Antibody Fv designs against an MbtH family protein

Target, an MbtH family NRPS accessory protein from Thermomonosporaceae: MPQDTTAQSIQSQTRGRWVCWYGHATGHYWGMPRPPYPWFGIVEGDSPEMLTARIAEVDKYHGRGRRL

Starting Fv: VH: EVQLVESGPGLVKPSETLSLTCTVSRFSDDFAVWTWIRQPPGKGLEWIGGINYSGVTGYSSWAKSRVTISVDTSKNQFSLKLSSVTAADTAVYYCARIEFVPGDDVAEFDLWGQGTLVTVSS VL: DIQMTQSPSSLSASVGDRVTITCQSIKSIRSFRVGWYQQKPGKAPKLLIYEASILQSGVPSRFSGSGSGTDFTLTISSLQPEDFATYYCAGFNPTIFIHTFGQGTKVEIK

Here is the predicted structure of the unmutated complex.
Amino acid sequence: MPQDTTAQSIQSQTRGRWVCWYGHATGHYWGMPRPPYPWFGIVEGDSPEMLTARIAEVDKYHGRGRRL
Amino acid sequence: EVQLVESGPGLVKPSETLSLTCTVSRFSDDFAVWTWIRQPPGKGLEWIGGINYSGVTGYSSWAKSRVTISVDTSKNQFSLKLSSVTAADTAVYYCARIEFVPGDDVAEFDLWGQGTLVTVSS
Amino acid sequence: DIQMTQSPSSLSASVGDRVTITCQSIKSIRSFRVGWYQQKPGKAPKLLIYEASILQSGVPSRFSGSGSGTDFTLTISSLQPEDFATYYCAGFNPTIFIHTFGQGTKVEIK
């Protein structure tokens, strides 16, 4: 429950560019970029801080490729 | 249930292009990776590459120079082209799916086609 | 590319035996994902375990997975005749979403 709310908060911070959720079986936080996003990948973190950092790293590297 | 079926020529000549199609009984808007995997006779499984829900492809390092994967959603199909084949490309070719459902943890191949043997021979 | 090394490459065991198969990745990967697959002759592989230890729905409870870091294990607590198959571990790099299979372990019933 709290972890689901946390994942939704992270998703909202991406302004709709990422889908984020909490995996209840593993206890991991997940993120997938929404189309169009020129990256073949998925991010994962064992904490909210880790997922947030990994989203930022992907956005930094692929930000030019994301289309506006 | 969703089903995957491989189709294409069973015999390909050396140096030519191997071309396969995977027909999906139900293509969805869900987050999925549509994948090709092969298995040489008597040997192990080898991941070739896939296409994600954004239309972006990923390939194993050996496949990058020779493989193209594409999708045609109007036909419920995704395809594999492997150029410049040799006898080493003889294998059973599988298509497979990974589907992500938000709130779930599944990130492995949960759905496979039955496979099709492709033989490279002159 | 990620490399997964399985051991042993084959084994023979009797019905009722405890069977252990190991899979080793070259590097410890924080977000690394490991799955285990069963393949019977002439059939496509079937997912048994995902996320290293989570049993897929419909898979008998005699199958279990464990491990972290670089070392992962599939265990069959009491081998049954229908467990005669080849078993594969698989891992993926989530950053580029590339999968790599181990070379397989053939389990033969004595």
């Amino acid at each position: 429950m709290p972890q689901d709310t946390t994942a939704q908060s992270i998703q909202s911070q991406t302004r709709g560019r990422w889908v984020c959720w909490y995996g209840h079986a593993t206890g991991h936080y997940w993120g997938m970029p929404r189309p169009p996003y020129p990256w073949f990948g998925i991010v994962e973190g064992d904490s909210p801080e880790m997922l947030t950092a990994r989203i930022a790293e992907v956005d930094k590297y692929h930000g030019r490729g994301r289309r506006l | 249930e969703v089903q995957l079926v491989e189709s294409g020529p069973g015999l390909v000549k050396p140096s030519e292009t191997l071309s396969l199609t995977c027909t999906v009984s139900r293509f969805s808007d869900d987050f999925a990776v549509w994948t090709w995997i092969r298995q040489p006779p008597g040997k192990g499984l080898e991941w070739i590459g896939g296409i994600n829900y954004s239309g972006v492809t990923g390939y194993s390092s050996w496949a990058k120079s020779r493989v193209t994967i594409s999708v045609d959603t109007s036909k419920n199909q995704f395809s594999l082209k492997l150029s410049s084949v040799t006898a080493a490309d003889t294998a059973v070719y599988y298509c497979a799916r990974i589907e992500f459902v938000p709130g779930d943890d599944v990130a492995e191949f949960d759905l496979w086609g039955q496979g099709t043997l492709v033989t490279v021979s002159s | 590319d990620i490399q997964m090394t399985q051991s042993p490459s084959s084994l023979s065991a009797s019905v009722g035996d405890r069977v252990t198969i190991t899979c080793q990745s070259i590097k410890s990967i924080r977000s690394f994902r490991v799955g285990w697959y069963q393949q019977k002759p002439g059939k496509a592989p079937k997912l048994l375990i995902y996320e290293a230890s989570i049993l897929q729905s419909g898979v008998p409870s005699r199958f279990s997975g464990s491990g972290s870091g670089t070392d992962f294990t599939l265990t069959i607590s009491s081998l049954q005749p229908e467990d005669f198959a080849t078993y594969y571990c698989a891992g993926f790099n989530p950053t580029i979403f590339i999968h790599t299979f181990g070379q397989g372990t053939k389990v033969e019933i004595k």

The target site combines a hydrophobic surface (V19, W21, W30, M32, F40, I42), a turn offering hydrogen bonds (H24 to T26), a loop running through P35 and W39, and a charged patch (E44, D46, R54). Numbering is sequential along each chain and follows no antibody scheme.

Nothing here has been assayed; all structures and effects on binding are a model's predictions. Each design is built on and compared with the running best, initially the starting Fv.

Design 1. The swaps are heavy-chain S54N, V56Q and P102S. Beforehand, S54 touches target P35, V56 lies against target P38, W39 and F40, and P102 rests on target W21. The trio is flagged for a possible loss of predicted affinity and is dropped. The model cannot place this Fv reliably, so contacts do not reveal which swap is responsible.

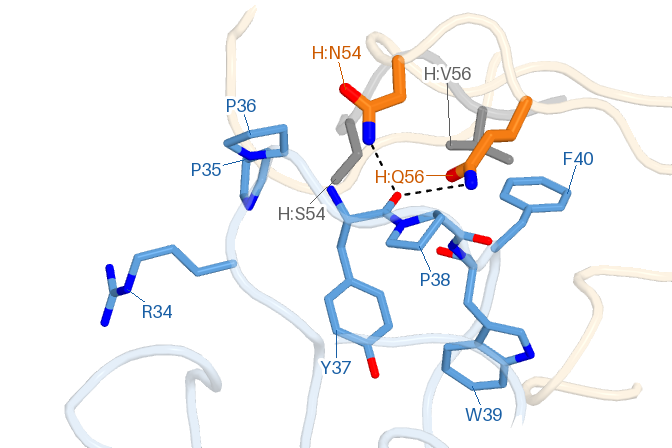
Heavy-chain V56Q and S54N beside target R34 to F40, with old side chains gray, new ones orange and target residues blue. Dashes in these pictures mark polar contacts in a single prediction; the description keeps to bonds found in a majority of the models.

Design 2. Heavy-chain G103Q adds a side chain in CDR-H3, where the glycine only grazes target W21, Y22 and H24. Weaker binding is computed, and the glycine stays. No dependable complex emerges; the loop may need glycine's small size or backbone freedom.

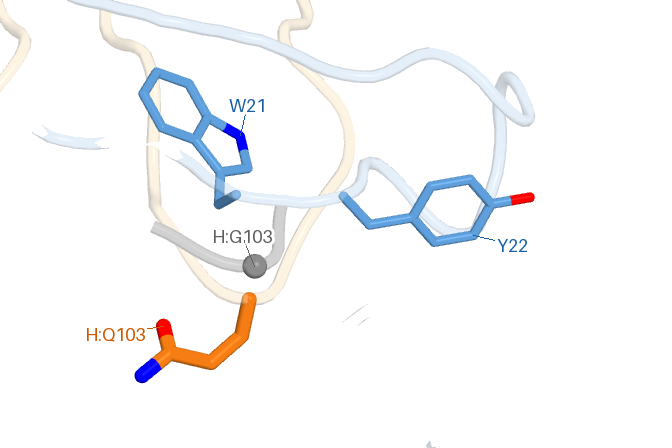
Heavy-chain G103Q with target W21 and Y22.

Design 3. Heavy-chain P102S and D105E come with light-chain F97Y. The proline touches target W21, and the phenylalanine target F40 and I42. The aspartate hydrogen-bonds to the target backbone from H24 to T26 and to the T26 and W30 side chains. The set is expected to weaken binding greatly and is discarded. Its binding geometry is uncertain. A longer acid could overshoot the target's turn, though no swap is tested alone.

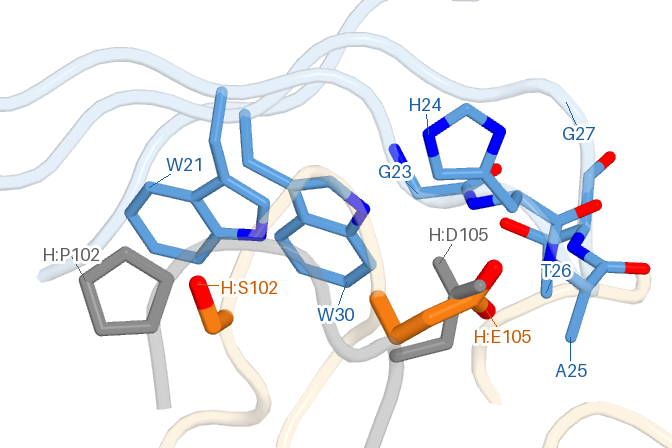
Heavy-chain D105E and P102S, overlaid on the earlier pose, with target W21, G23 to G27 and W30.

Design 4. Light-chain R33F replaces a CDR-L1 arginine that forms a salt bridge with target E44. The predicted binding outlook is likely negative, so the arginine remains. The new ring cannot be located with confidence, but losing the charge pair is a plausible cost.

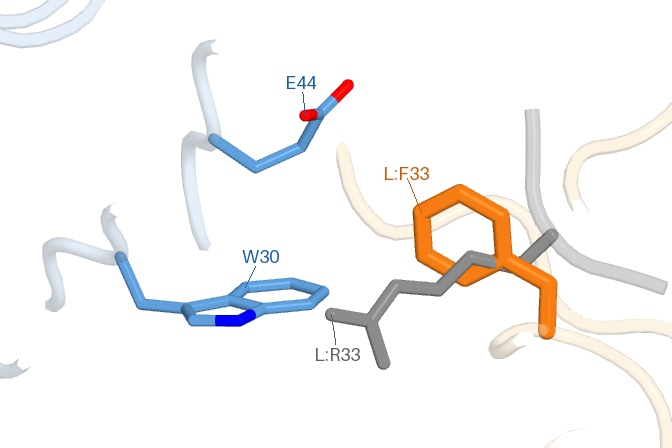
Light-chain R33F with target W30 and E44.

Design 5. The swaps are heavy-chain N52F, P102G and D104G. N52 hydrogen-bonds to the backbone of target W39 and touches target F40, while P102 and D104 both meet target W21, the latter through a backbone hydrogen bond. The model's verdict is reduced binding, and none is kept. The new contacts are unresolved. Crowding in CDR-H2 or a slacker, glycine-rich CDR-H3 could contribute.

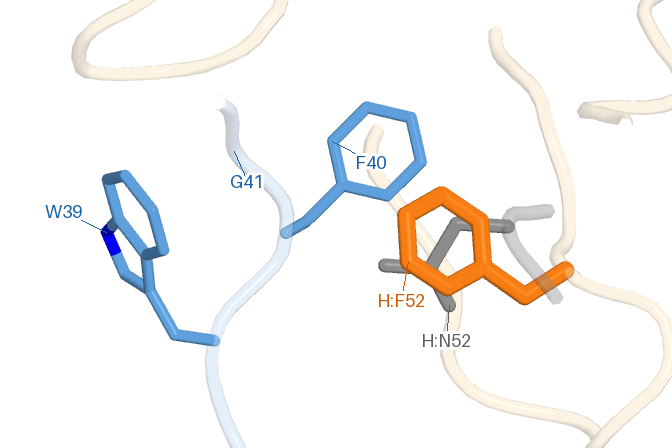
Heavy-chain N52F, overlaid on the earlier pose, with target W39, F40 and G41.

Design 6. Heavy-chain V56Q and P102S are joined by light-chain P94L. The valine contacts target P38 to F40, heavy-chain P102 contacts target W21, and light-chain P94 shares a main-chain hydrogen bond with target I42. The model flags a possible affinity gain, and this becomes the running best. Light-chain L94 retains that bond and adds contact with target W30 and I42. Heavy-chain Q56 still touches target F40 and hydrogen-bonds to the backbone of target Y37, while heavy-chain S102 has no lasting partner. Both heavy-chain swaps also appear in design 1, so the difference probably lies in the leucine's hydrophobic packing, in keeping heavy-chain S54, or both.

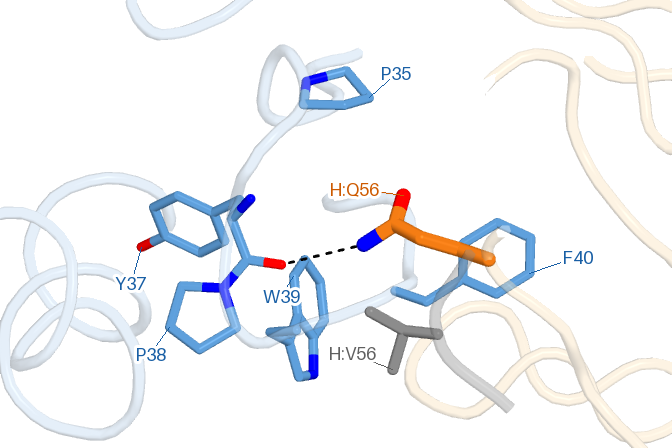
Heavy-chain V56Q with target P35 and Y37 to F40.

Design 7. Light-chain R30K changes an arginine that, in the running best, forms salt bridges with target E44 and D46 and lies against the like-charged target R54. Binding is computed to be weaker, and the swap is dropped. The lysine makes no persistent contact, suggesting that arginine's reach and broad charged tip matter beyond charge alone.

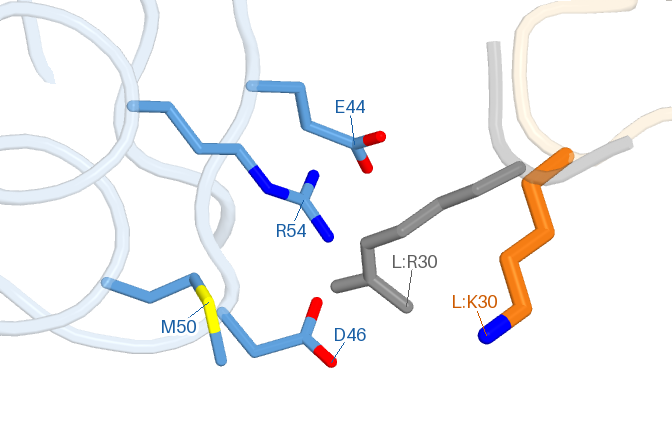
Light-chain R30K with target E44, D46, M50 and R54.

Design 8. Heavy-chain S54G and D105L accompany light-chain Y50Q. The serine touches target P35, the aspartate bonds to the target's turn and W30, and the framework tyrosine just brushes target A25. These swaps are expected to weaken binding sharply and are not kept. No trustworthy placement results. Leucine cannot make aspartate's side-chain hydrogen bonds, a likely cause, although the other swaps may contribute.

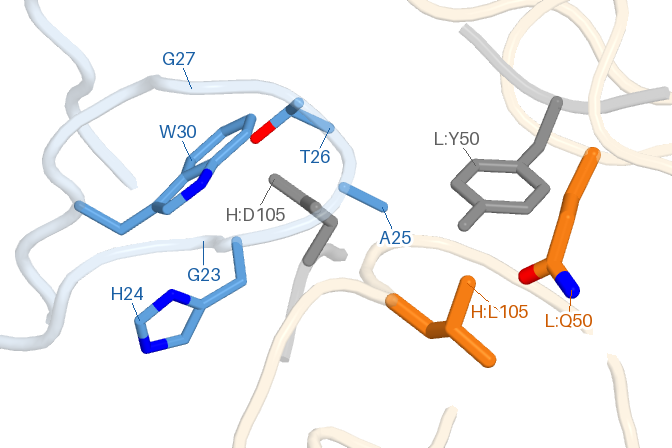
Heavy-chain D105L and light-chain Y50Q with target G23 to G27 and W30.

Design 9. Heavy-chain D104I is combined with light-chain Y50M and F97L. The aspartate has a backbone hydrogen bond with target W21, the tyrosine skims target A25, and the phenylalanine covers target F40, G41 and I42. The modelled outlook for binding is likely negative, so the running best stands. The isoleucine and leucine preserve their predecessors' contacts, the methionine has no stable partner, and heavy-chain V106 loses target I42. Thinner packing around that residue is possible, but the contacts explain little.

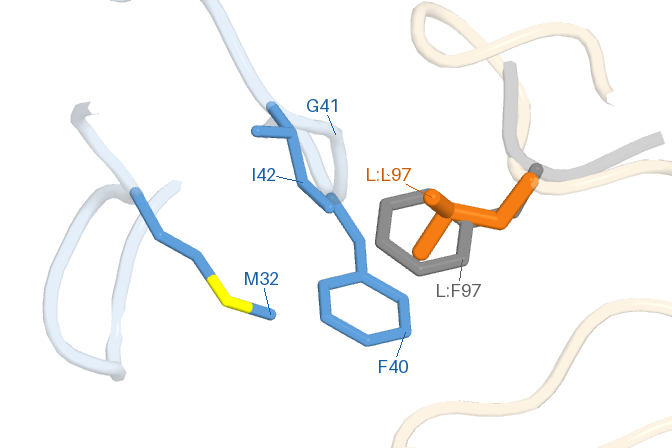
Light-chain F97L with target M32, F40, G41 and I42.

Design 10. The swaps are heavy-chain T57S, G103V and V106Q. T57 has marginal contact with target F40, as G103 does with target W21, Y22 and H24, while V106 sits against target W30 and I42. The computed verdict is greatly reduced binding, and the set is discarded. The model settles on no clear arrangement. Losing the glycine, as in design 2, and bringing a polar amide to a hydrophobic surface may both cost.

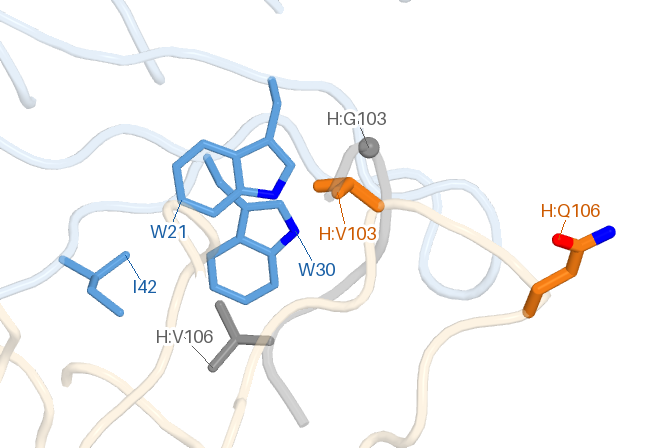
Heavy-chain V106Q and G103V, overlaid on the earlier pose, with target W21, W30 and I42.

Design 11. Heavy-chain F31M, F100G and D105E are made together. F31 contacts target V19 and M32, F100 contacts target W21, M32 and I42, and D105 holds the target's turn. The prediction flags a possible large affinity loss, and nothing carries forward. The new interface is undetermined. Every design replacing heavy-chain D105 fares far worse, which points to that residue, though removing the aromatic rings could matter too.

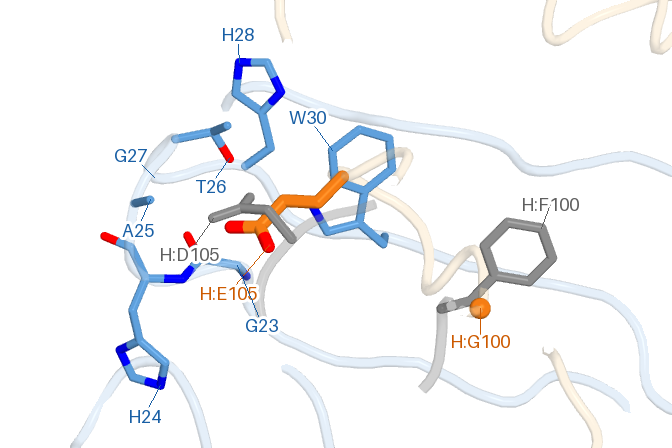
Heavy-chain D105E and F100G, overlaid on the earlier pose, with target G23 to H28 and W30.

Design 12. Light-chain L94F enlarges the leucine that touches target W30 and I42 and shares a main-chain bond with the latter. Computed binding is weaker, so the leucine stays. The ring keeps those contacts and reaches target E44. However, light-chain R30 and E51 lose contact with target R54 and W30 respectively, and light-chain T95 loses its backbone bond to target W39. The extra bulk seems to unsettle its neighbours.

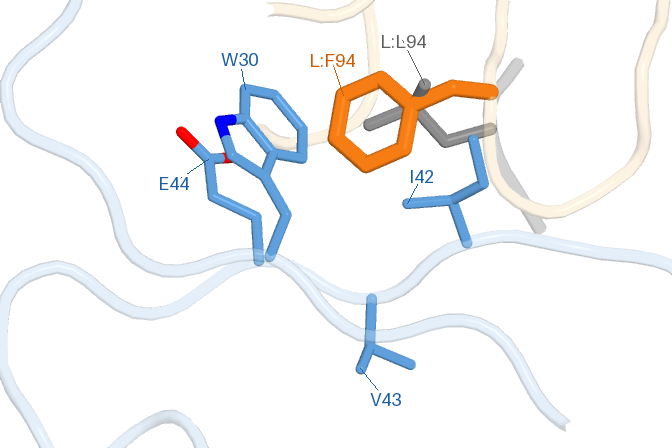
Light-chain L94F with target W30 and I42 to E44.

Design 13. Heavy-chain G58S and F100L come with light-chain T95L. The glycine hardly reaches target F40, the phenylalanine meets target W21, M32 and I42, and the threonine touches target W39 and has a backbone hydrogen bond with it. The combination is expected to improve binding and becomes the running best. Heavy-chain S58 now rests on target F40, heavy-chain L100 keeps target M32 and I42 but gives up W21, and light-chain L95 retains the threonine's interactions. Light-chain F97 loses target G41. A closer fit around target W39 and F40 may explain the gain, but no single swap can be credited.

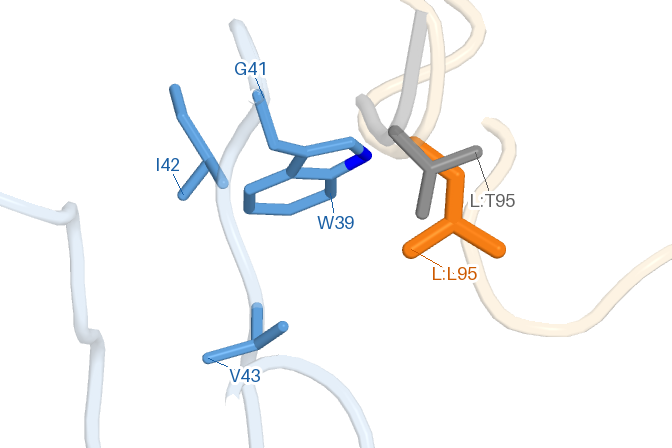
Light-chain T95L with target W39 and G41 to V43.

Design 14. Heavy-chain A107L lengthens a CDR-H3 alanine that makes no consistent contact with the target. The predicted verdict is greatly improved binding, making this the running best. The leucine reaches target W30, which heavy-chain V106 and light-chain L94 relinquish; V106 also leaves target I42. Heavy-chain D104 gains contact with target G23 and a hydrogen bond to target H24, and heavy-chain Q56 reaches target P35. The leucine probably covers the tryptophan better and reseats CDR-H3 against the turn.

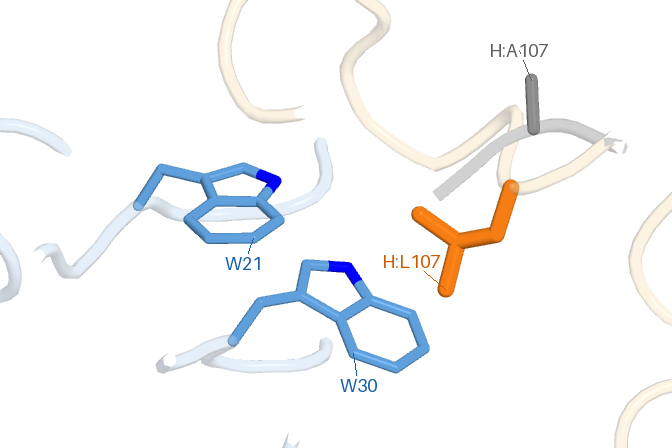
Heavy-chain A107L with target W21 and W30.

Design 15. Heavy-chain L107I replaces the leucine on target W30 with its isomer. The computed binding outlook is likely negative, and the leucine is retained. The isoleucine does not hold on to the target, heavy-chain V106 returns to target W30 and I42, and light-chain E51 trades target W30 for a hydrogen bond to target H28. Branching nearer the backbone apparently leaves isoleucine, like alanine, unable to cover the ring.

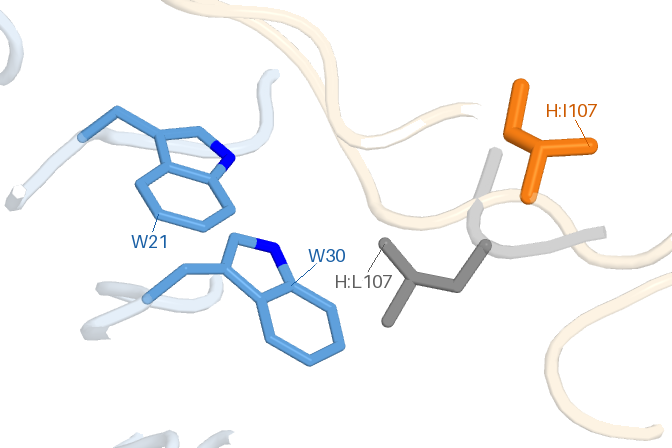
Heavy-chain L107I with target W21 and W30.

The best overall is design 14, predicted to bind far better than the start. It carries heavy-chain V56Q, G58S, F100L, P102S and A107L, with light-chain P94L and T95L.

Final Fv: VH: EVQLVESGPGLVKPSETLSLTCTVSRFSDDFAVWTWIRQPPGKGLEWIGGINYSGQTSYSSWAKSRVTISVDTSKNQFSLKLSSVTAADTAVYYCARIELVSGDDVLEFDLWGQGTLVTVSS VL: DIQMTQSPSSLSASVGDRVTITCQSIKSIRSFRVGWYQQKPGKAPKLLIYEASILQSGVPSRFSGSGSGTDFTLTISSLQPEDFATYYCAGFNLLIFIHTFGQGTKVEIK

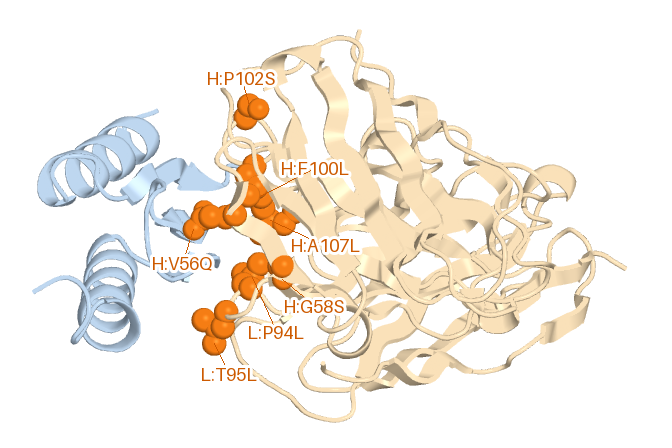
The whole final complex, with the target pale blue, the Fv pale orange and side chains that differ from the start as orange spheres.

The predictions favor hydrophobic side chains of fitting shape across target W30, M32, W39, F40 and I42. The clearest case is leucine at heavy-chain 107, preferred to alanine or isoleucine. Leucine also suits light-chain 94 better than phenylalanine does. Heavy-chain F31 and L100 and light-chain L95 and F97 extend this cover, while heavy-chain N52, S54, Q56 and S58 line the target's P35 to F40 loop with polar side chains, though these positions are tested only in combinations.

Around that core, the predictions favor a short acid at heavy-chain 105 for the target's H24 to T26 turn, glycine at heavy-chain 103, and arginines at light-chain 30 and 33 facing target D46 and E44. They argue against lengthening or removing that acid, giving the glycine a side chain, or replacing either arginine. Even a conservative swap can lower predicted binding when it changes reach or branching.